# Reading a Minibinder Interface on a Yqey-like Protein

The target is a Yqey-like protein from Alphaproteobacteria, and the binder is a small helical protein. Every structure and every binding outcome below is a computed prediction, not a measurement.

Target sequence: MIKILEKIEEKYKSSLKEKNQTKIKTYRLIKSAIKDKDISLRSENDKIITDEDIFKILQSLIKQRKESFEMYSKGGRKNLAEIEMEEIKIIKALLPEQFNPDETKTLITQIIKEVKVESIKDMGKVMATLKTKYSGKIDMSLAGQLAKQIINEKN

Starting binder, the first template: SLEELRRELRAFRREARRRGGSPNFDEIQTALRIMEKLVESMMESGGEASEADEKLFREAARRFRRAL

## Charged positions on helices 2 and 3

Trial 1. Problem: Would Lys37→His + Asp53→Tyr, one replacement on binder helix 2 and one on helix 3, strengthen how the binder is predicted to grip the target?

Solution: No, the predicted grip weakens severely, and the template stays. In the template, Lys37 rests on the target's Tyr72 and forms a salt bridge with its Glu87, while Asp53 pairs with the target's Arg77. The variant has no reliable modelled placement, so its new contacts can't be read. One likely factor is that tyrosine lacks the negative charge Asp53 offers Arg77, though the two replacements aren't separated.

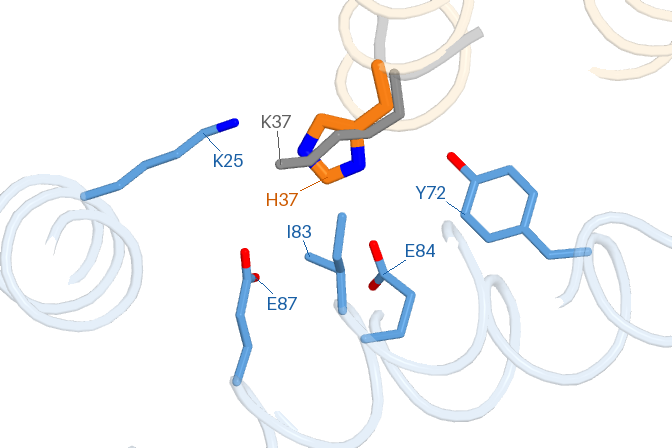
Close-up of Lys37→His, old side chain gray, new one orange, and the target's Lys25, Tyr72, Ile83, Glu84 and Glu87 blue. Dashes in these pictures mark polar contacts in a single prediction; some don't hold up in repeat predictions, and the text doesn't count them.

Trial 2. Problem: So if I introduce Arg33→Tyr + Leu38→Met, both on helix 2, does predicted binding go down?

Solution: Yes, it is predicted to drop, and the template is kept. Arg33 sits against the target's Arg65, an awkward like-charge neighbor, but forms salt bridges with Glu84 and Glu87. Tyr33 touches Gln64, Arg65, Ser68 and Glu84, with hydrogen bonds to Arg65 and Glu84. Met38 stays on Tyr72, as Leu38 did. Probably the neutral tyrosine doesn't make up for the lost salt bridges. Binder residues Asp26 and Thr30 also lose hydrogen bonds, to Ser60 and Glu67.

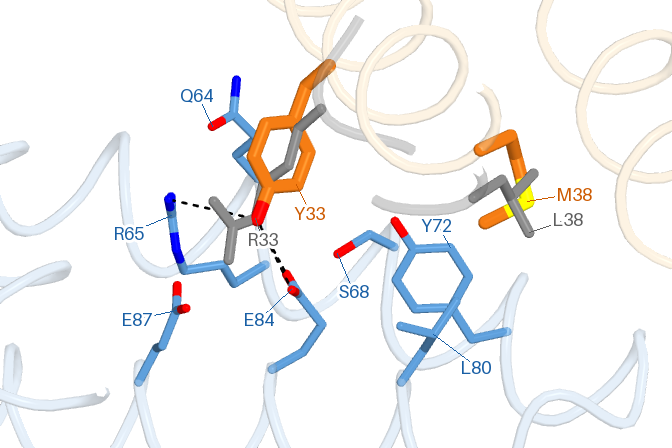
Close-up of Arg33→Tyr + Leu38→Met with the target's Gln64, Arg65, Ser68, Tyr72, Leu80, Glu84 and Glu87.

Trial 3. Problem: Can the Asp53→Trp + Arg63→Leu variant, changed twice on helix 3, out-bind the template in the predictions?

Solution: No, it is predicted to fall far short, so the template is unchanged. Asp53 holds the target's Arg77 through a salt bridge, and Arg63 lies along the target's Met71. With the replacements, the model settles on no dependable pose. Like tyrosine in trial 1, tryptophan brings size but no negative charge for Arg77, which may be part of the problem. Leu63 could also contribute.

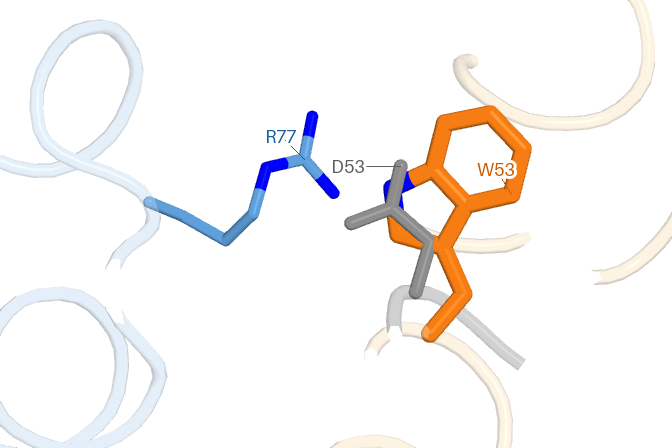
Close-up of Asp53→Trp with the target's Arg77.

## Arg33 and the side chains around it

Trial 4. Problem: Would Arg33→Glu + Ser41→Val, both on helix 2, strengthen how the binder is predicted to grip the target?

Solution: No, predicted binding stays roughly where it was, and the template remains. Arg33 gives up its salt bridges with the target's Glu84 and Glu87, but Glu33 forms one with Arg65. Ser41 had a hydrogen bond to Arg77; Val41 only grazes that residue. Nearby, the binder's Lys37 leaves Tyr72 and Glu87 for Leu80. The new pairing of opposite charges at Arg65 may offset what is lost.

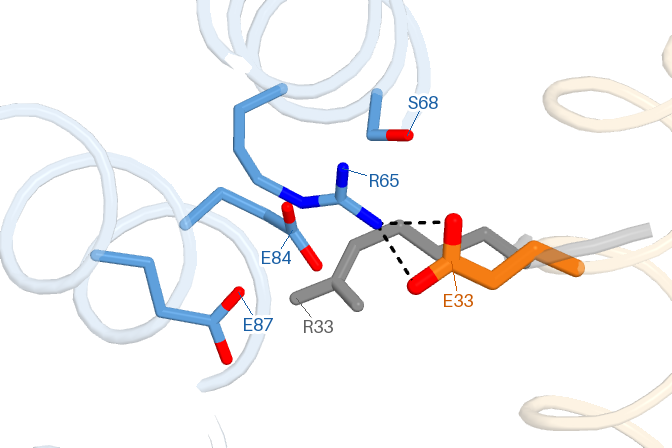
Close-up of Arg33→Glu with the target's Arg65, Ser68, Glu84 and Glu87.

Trial 5. Problem: So if I introduce Arg33→Lys + Ile34→Leu, neighbors on helix 2, does predicted binding go down?

Solution: Yes, a drop is predicted, and the template holds its place. Leu34 keeps everything Ile34 had: packing on the target's Ser68, Met71 and Tyr72, plus a backbone hydrogen bond to Tyr72. Lys33 has only a marginal contact with Tyr72 and loses both of arginine's salt bridges. The likely lesson is that positive charge alone isn't enough here; the side chain must also reach its partners.

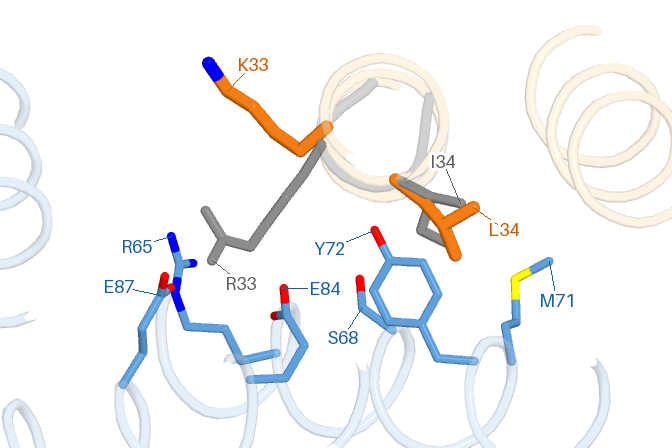
Close-up of Arg33→Lys + Ile34→Leu with the target's Arg65, Ser68, Met71, Tyr72, Glu84 and Glu87.

Trial 6. Problem: Can the Glu59→Arg + Arg63→Met variant, altered on helix 3, out-bind the template in the predictions?

Solution: No, it ties as modelled, and the template carries on. Glu59 and Arg63 both lean on the target's Met71, and so do Arg59 and Met63. Arg59 also comes near Lys74, a like charge. The preserved cover over Met71 probably explains why so little changes.

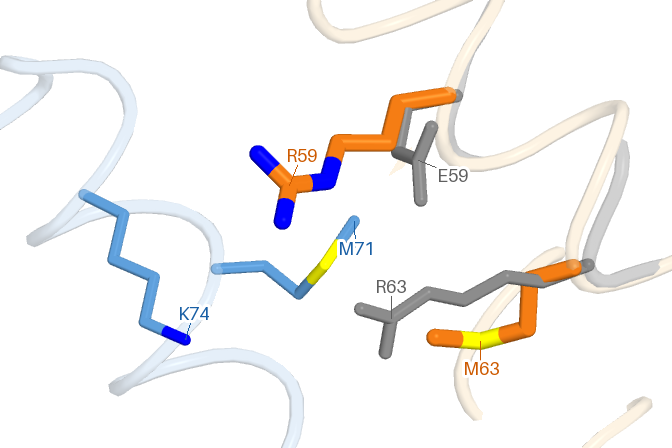
Close-up of Glu59→Arg + Arg63→Met with the target's Met71 and Lys74.

Trial 7. Problem: Would Arg33→Leu + Glu40→His on helix 2, plus Leu56→Trp on helix 3, strengthen how the binder is predicted to grip the target?

Solution: No, the predicted grip becomes far weaker, and the template stands. Before the change, Arg33 bridges to the target's Glu84 and Glu87, Glu40 to its Lys25, and Leu56 packs against Met71 and Tyr72. Afterward there is no trustworthy pose to inspect. Leucine cannot form Arg33's salt bridges, a plausible cost, but three simultaneous replacements leave the blame undivided.

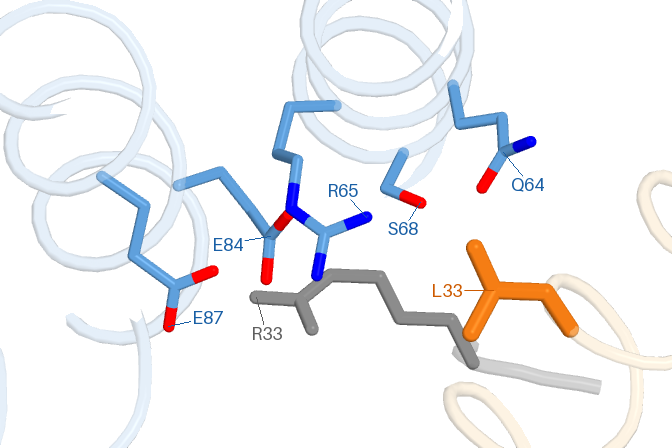
Close-up of Arg33→Leu with the target's Gln64, Arg65, Ser68, Glu84 and Glu87.

Trial 8. Problem: So if I introduce Thr30→Gly + Lys37→Asp on helix 2, plus Ala52→Gln on helix 3, does predicted binding go down?

Solution: No, it is predicted to hold steady, with the template retained. Thr30 packs on the target's Gln64 and hydrogen-bonds to Glu67; Gly30 merely brushes Gln64. Asp37 swaps lysine's salt bridge with Glu87 for a hydrogen bond to Tyr72, and sits near the like-charged Glu84. Gln52 gains a hydrogen bond to the backbone of Gly75, where Ala52 had no steady contact. These new polar contacts may balance the losses.

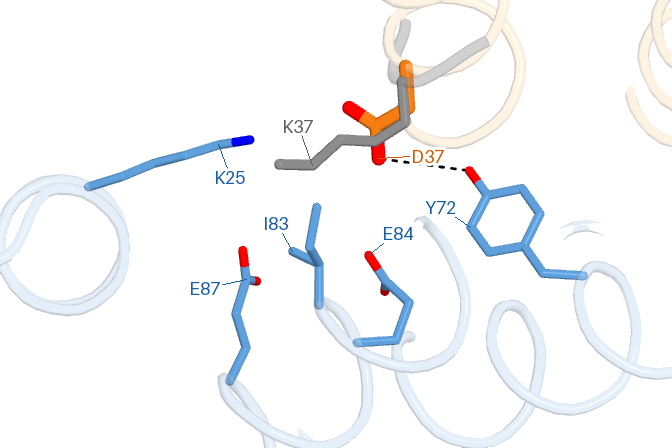
Close-up of Lys37→Asp with the target's Lys25, Tyr72, Ile83, Glu84 and Glu87.

## The apolar patch at Met71 and Tyr72

Trial 9. Problem: Can the Leu38→Arg + Leu56→His + Ala60→Arg variant, changed once on helix 2 and twice on helix 3, out-bind the template in the predictions?

Solution: No, it is predicted to fall far short, and the template is untouched. Leu38 packs on the target's Tyr72, Leu56 covers both Met71 and Tyr72, and Ala60 lightly meets Met71. The variant yields no pose worth interpreting. Putting polar or charged groups where leucines met an apolar surface is a likely cost, though no single replacement can be singled out.

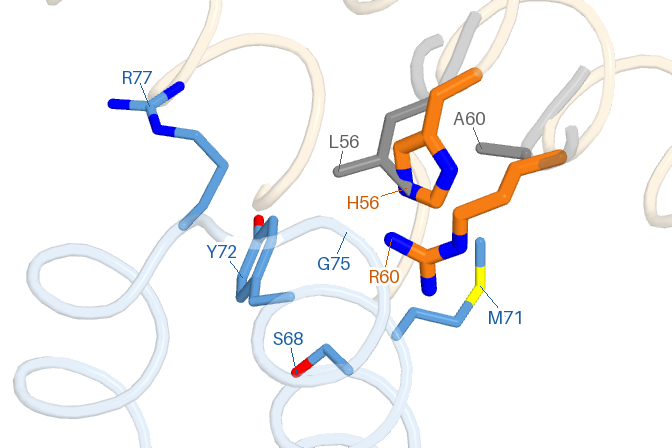
Close-up of Leu56→His + Ala60→Arg, laid onto the earlier design's pose, with the target's Ser68, Met71, Tyr72, Gly75 and Arg77.

Trial 10. Problem: Would Leu56→Gln + Glu59→Lys, both on helix 3, strengthen how the binder is predicted to grip the target?

Solution: No, the predicted grip is much weaker, and the template stays in use. Leu56 packs firmly on the target's Met71 and Tyr72, whereas Gln56 only skims Met71, Gly75 and Arg77. Glu59 rested on Met71; Lys59 finds no lasting contact. The binder's Ile34 also loses its packing on Tyr72. Glutamine's polarity probably suits this greasy patch poorly, although Lys59 may share the cost.

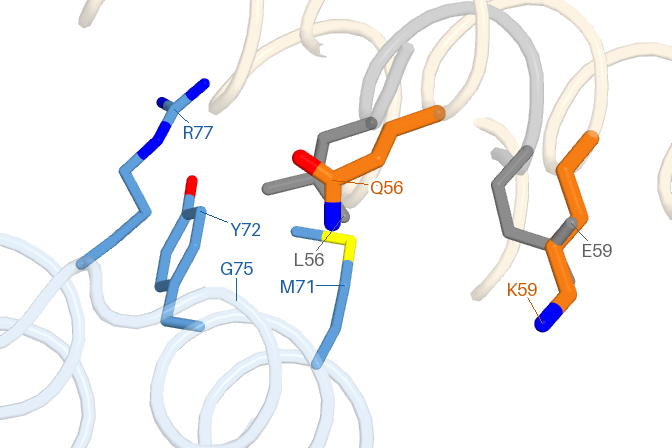
Close-up of Leu56→Gln + Glu59→Lys with the target's Met71, Tyr72, Gly75 and Arg77.

Trial 11. Problem: So if I introduce Arg33→Glu + Leu38→Tyr on helix 2, plus Arg63→Met on helix 3, does predicted binding go down?

Solution: Yes, it is predicted to drop steeply, so the template survives. Arg33 supplies salt bridges to the target's Glu84 and Glu87, Leu38 packs on Tyr72, and Arg63 on Met71. No confident placement replaces these contacts. Glu33 and Met63 each appeared earlier in a tied pair, so the bulkier Tyr38 is a reasonable suspect, but the combination itself could be at fault.

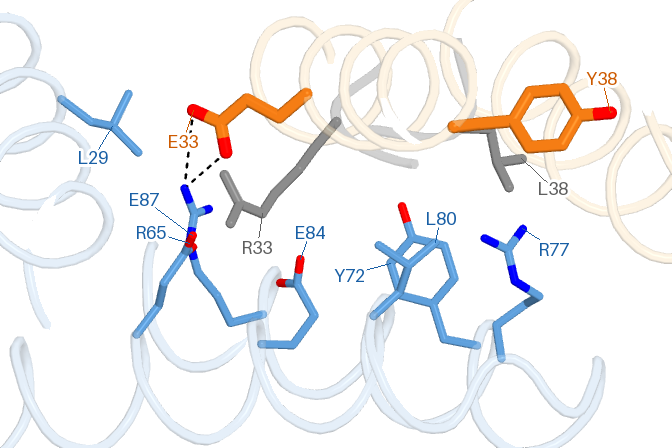
Close-up of Arg33→Glu + Leu38→Tyr with the target's Leu29, Arg65, Tyr72, Arg77, Leu80, Glu84 and Glu87.

## The Asp26 end of helix 2

Trial 12. Problem: Can the Asp26→His + Gln29→Met variant, changed near the start of helix 2, out-bind the template in the predictions?

Solution: Yes, it is predicted to bind better, and it becomes the new template. Asp26 had hydrogen bonds to the target's Ser60 and Gln64; His26 instead packs on Lys63 and Gln64. Gln29 hardly met Gln64, while Met29 forms a backbone hydrogen bond to it. The binder's Arg33 now packs there too, though Thr30 loses its hydrogen bond to Glu67. Fuller contact around Gln64 may be what helps.

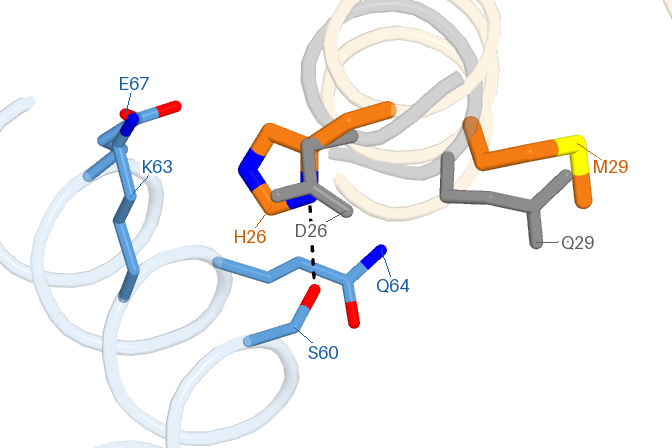
Close-up of Asp26→His + Gln29→Met with the target's Ser60, Lys63, Gln64 and Glu67.

Trial 13. Problem: Would His26→Asp + Ile34→Val on helix 2, plus Ala49→Val in the loop before helix 3, strengthen how the binder is predicted to grip the target?

Solution: Yes, it is predicted to strengthen binding, and this variant takes over as the template. Asp26, the original residue, returns with hydrogen bonds to the target's Ser60 and Gln64 and a salt bridge with Lys63. Val34 keeps isoleucine's packing on Ser68, Met71 and Tyr72 but not its backbone hydrogen bond. Position 49 has no steady target contact either way. Negative Asp26 facing positive Lys63 is a likely contributor. Met29's side chain also now packs on Gln64.

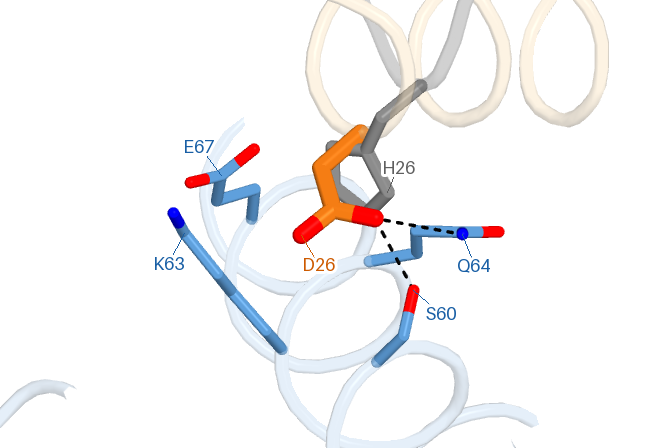
Close-up of His26→Asp with the target's Ser60, Lys63, Gln64 and Glu67.

Trial 14. Problem: So if I introduce Asp26→Thr + Arg33→Phe on helix 2, plus Ala60→Lys on helix 3, does predicted binding go down?

Solution: Yes, a large drop is predicted, and the template is kept. The whole pose shifts. Thr26 barely reaches the target's Ser60, Phe33 packs on Gln64 and Arg65 without arginine's salt bridges, and Lys60 has no steady contact. The binder's Met29, Thr30 and Val34 lose packing as well. Two charged residues have become neutral, a probable cause, but Lys60 can't be excluded.

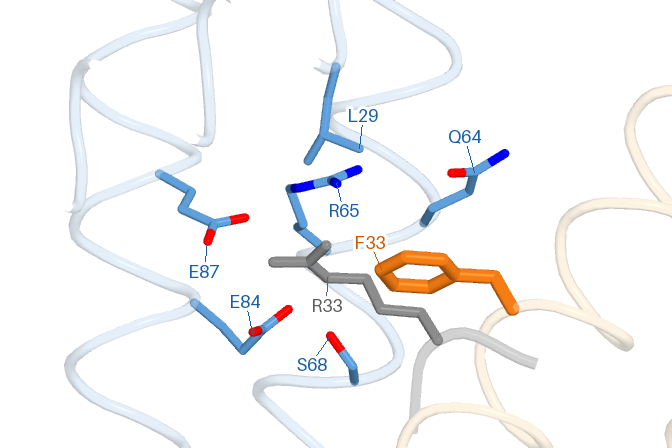
Close-up of Arg33→Phe with the target's Leu29, Gln64, Arg65, Ser68, Glu84 and Glu87.

## Along helix 2, from Met29 to Ser41

Trial 15. Problem: Can the Ser41→Arg + Arg63→Lys variant, changed on helices 2 and 3, out-bind the template in the predictions?

Solution: No, it ties as computed, and the template is unchanged. Ser41's hydrogen bond to the target's Arg77 gives way to Arg41 packing on Leu80. Lys63 stays on Met71 and adds a salt bridge with Glu67. Against that, Val34 loses its packing on Met71, and Arg33 its backbone hydrogen bond to Tyr72. Gains and losses seem to cancel.

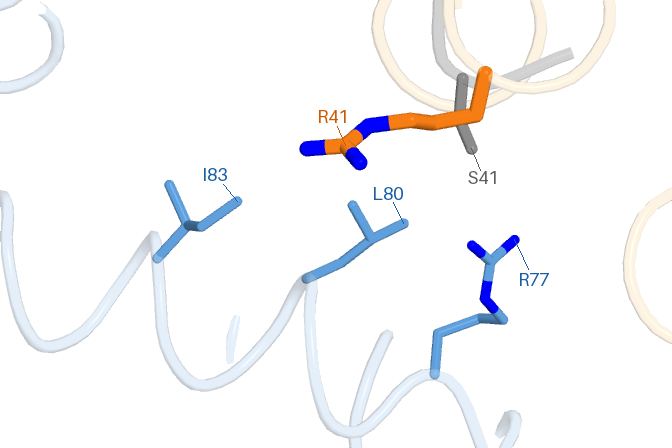
Close-up of Ser41→Arg with the target's Arg77, Leu80 and Ile83.

Trial 16. Problem: Would Met29→Glu + Val34→Ala, both on helix 2, strengthen how the binder is predicted to grip the target?

Solution: No, the predicted grip weakens, and the template remains. Met29 packs on the target's Gln64, but Glu29 makes no steady contact. Val34 covers Ser68, Met71 and Tyr72; Ala34 retains only a backbone hydrogen bond to Tyr72. Alanine is probably too small to fill valine's place, and the loss at position 29 may add to the cost.

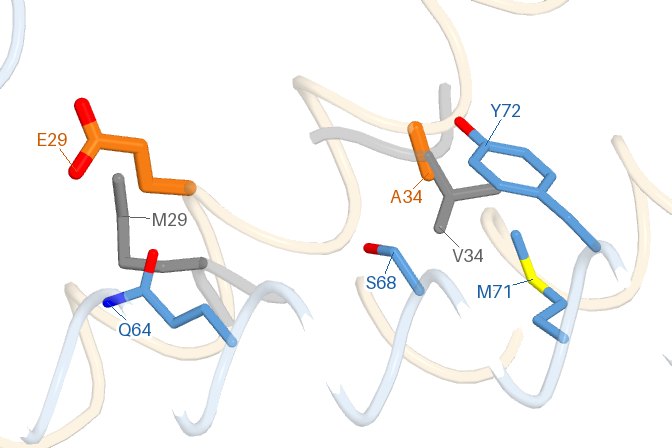
Close-up of Met29→Glu + Val34→Ala with the target's Gln64, Ser68, Met71 and Tyr72.

Trial 17. Problem: So if I introduce Thr30→Leu + Ser41→Arg, both on helix 2, does predicted binding go down?

Solution: Yes, it is predicted to fall sharply, so the template stays. Leu30 still packs on the target's Glu67 and Ser68 but lacks threonine's hydrogen bond to Glu67. Arg41 packs on Leu80 and sits near the like-charged Arg77. Meanwhile the binder's Asp26 and Met29 lose their contacts with Gln64. Leucine's extra bulk may disturb those neighbors; Arg41 was in a tied pair before, yet this trial doesn't isolate either one.

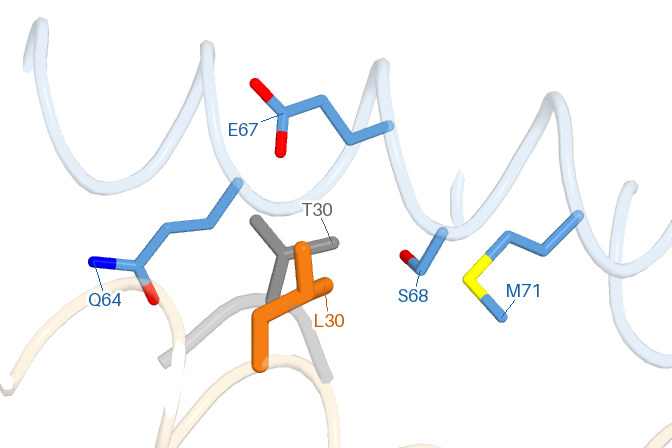
Close-up of Thr30→Leu with the target's Gln64, Glu67, Ser68 and Met71.

Trial 18. Problem: Can the Thr30→Ala + Ser41→Ile variant, changed at the same two positions, out-bind the template in the predictions?

Solution: Yes, it is predicted to do better, and it becomes the template. Ala30 gives up the hydrogen bond to the target's Glu67 and packs on Gln64. Ile41 trades serine's hydrogen bond to Arg77 for packing on Leu80, where Lys37 now packs too. Apolar isoleucine against apolar leucine is a sensible match, though Ala30 may matter as much.

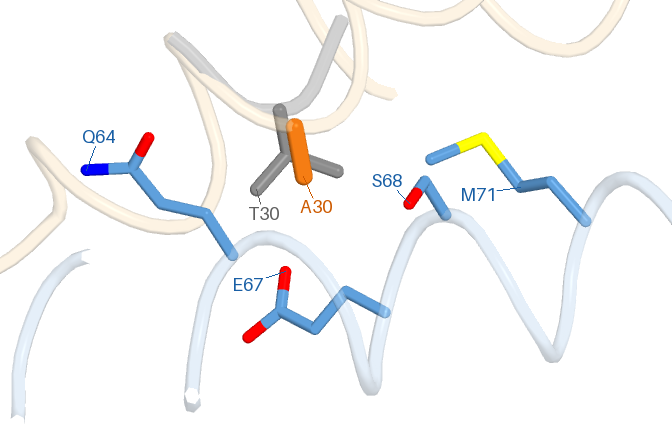
Close-up of Thr30→Ala with the target's Gln64, Glu67, Ser68 and Met71.

## The whole interface

The variant from trial 18 is the overall best, and its predicted binding is far better than the starting design's. Compared with that start, it carries Gln29→Met + Thr30→Ala + Ile34→Val + Ser41→Ile + Ala49→Val.

Final binder: SLEELRRELRAFRREARRRGGSPNFDEIMAALRVMEKLVEIMMESGGEVSEADEKLFREAARRFRRAL

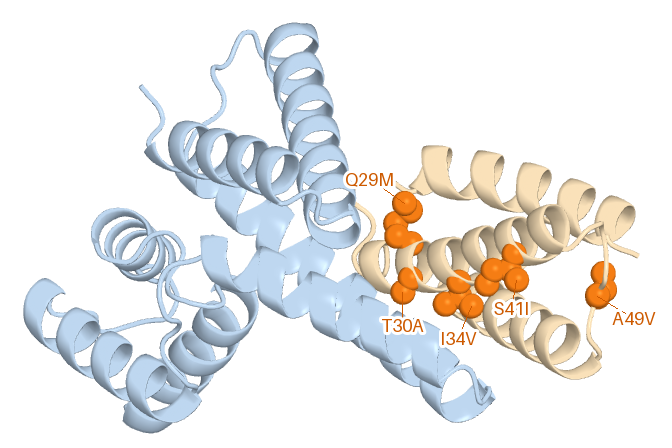
The whole final complex, target pale blue and binder pale orange, with the side chains that differ from the start as orange spheres.

What does this target want from a binder? The predictions favor an apolar center with charges placed around it. Leu56 covers the target's Met71 and Tyr72, and every variant replacing it, with Trp, His or Gln, fares far worse. Position 34 suits a branched apolar side chain such as Val; Ala loses the packing. Leu38 is best left alone, since Met, Tyr and Arg appear only in losing combinations.

Around that center, Asp53 should keep its negative charge for Arg77, and Asp26 suits Ser60, Lys63 and Gln64. Arg33 is favored for reaching Glu84 and Glu87. Lys, Tyr, Leu and Phe there all belong to losing variants, while Glu ties once and fails once. Lys37 looks more negotiable, as Asp ties there, though His belongs to a failed pair.

On the rest of helix 2, the predictions favor Met at 29, a small residue at 30 and an apolar one at 41, facing Leu80. Position 63 tolerates Met or Lys over Met71. The things to avoid are polar side chains at 56, neutral ones at 53 and bulk at 30. Most of these lessons come from replacements made together, so they are leads to test singly, not settled rules.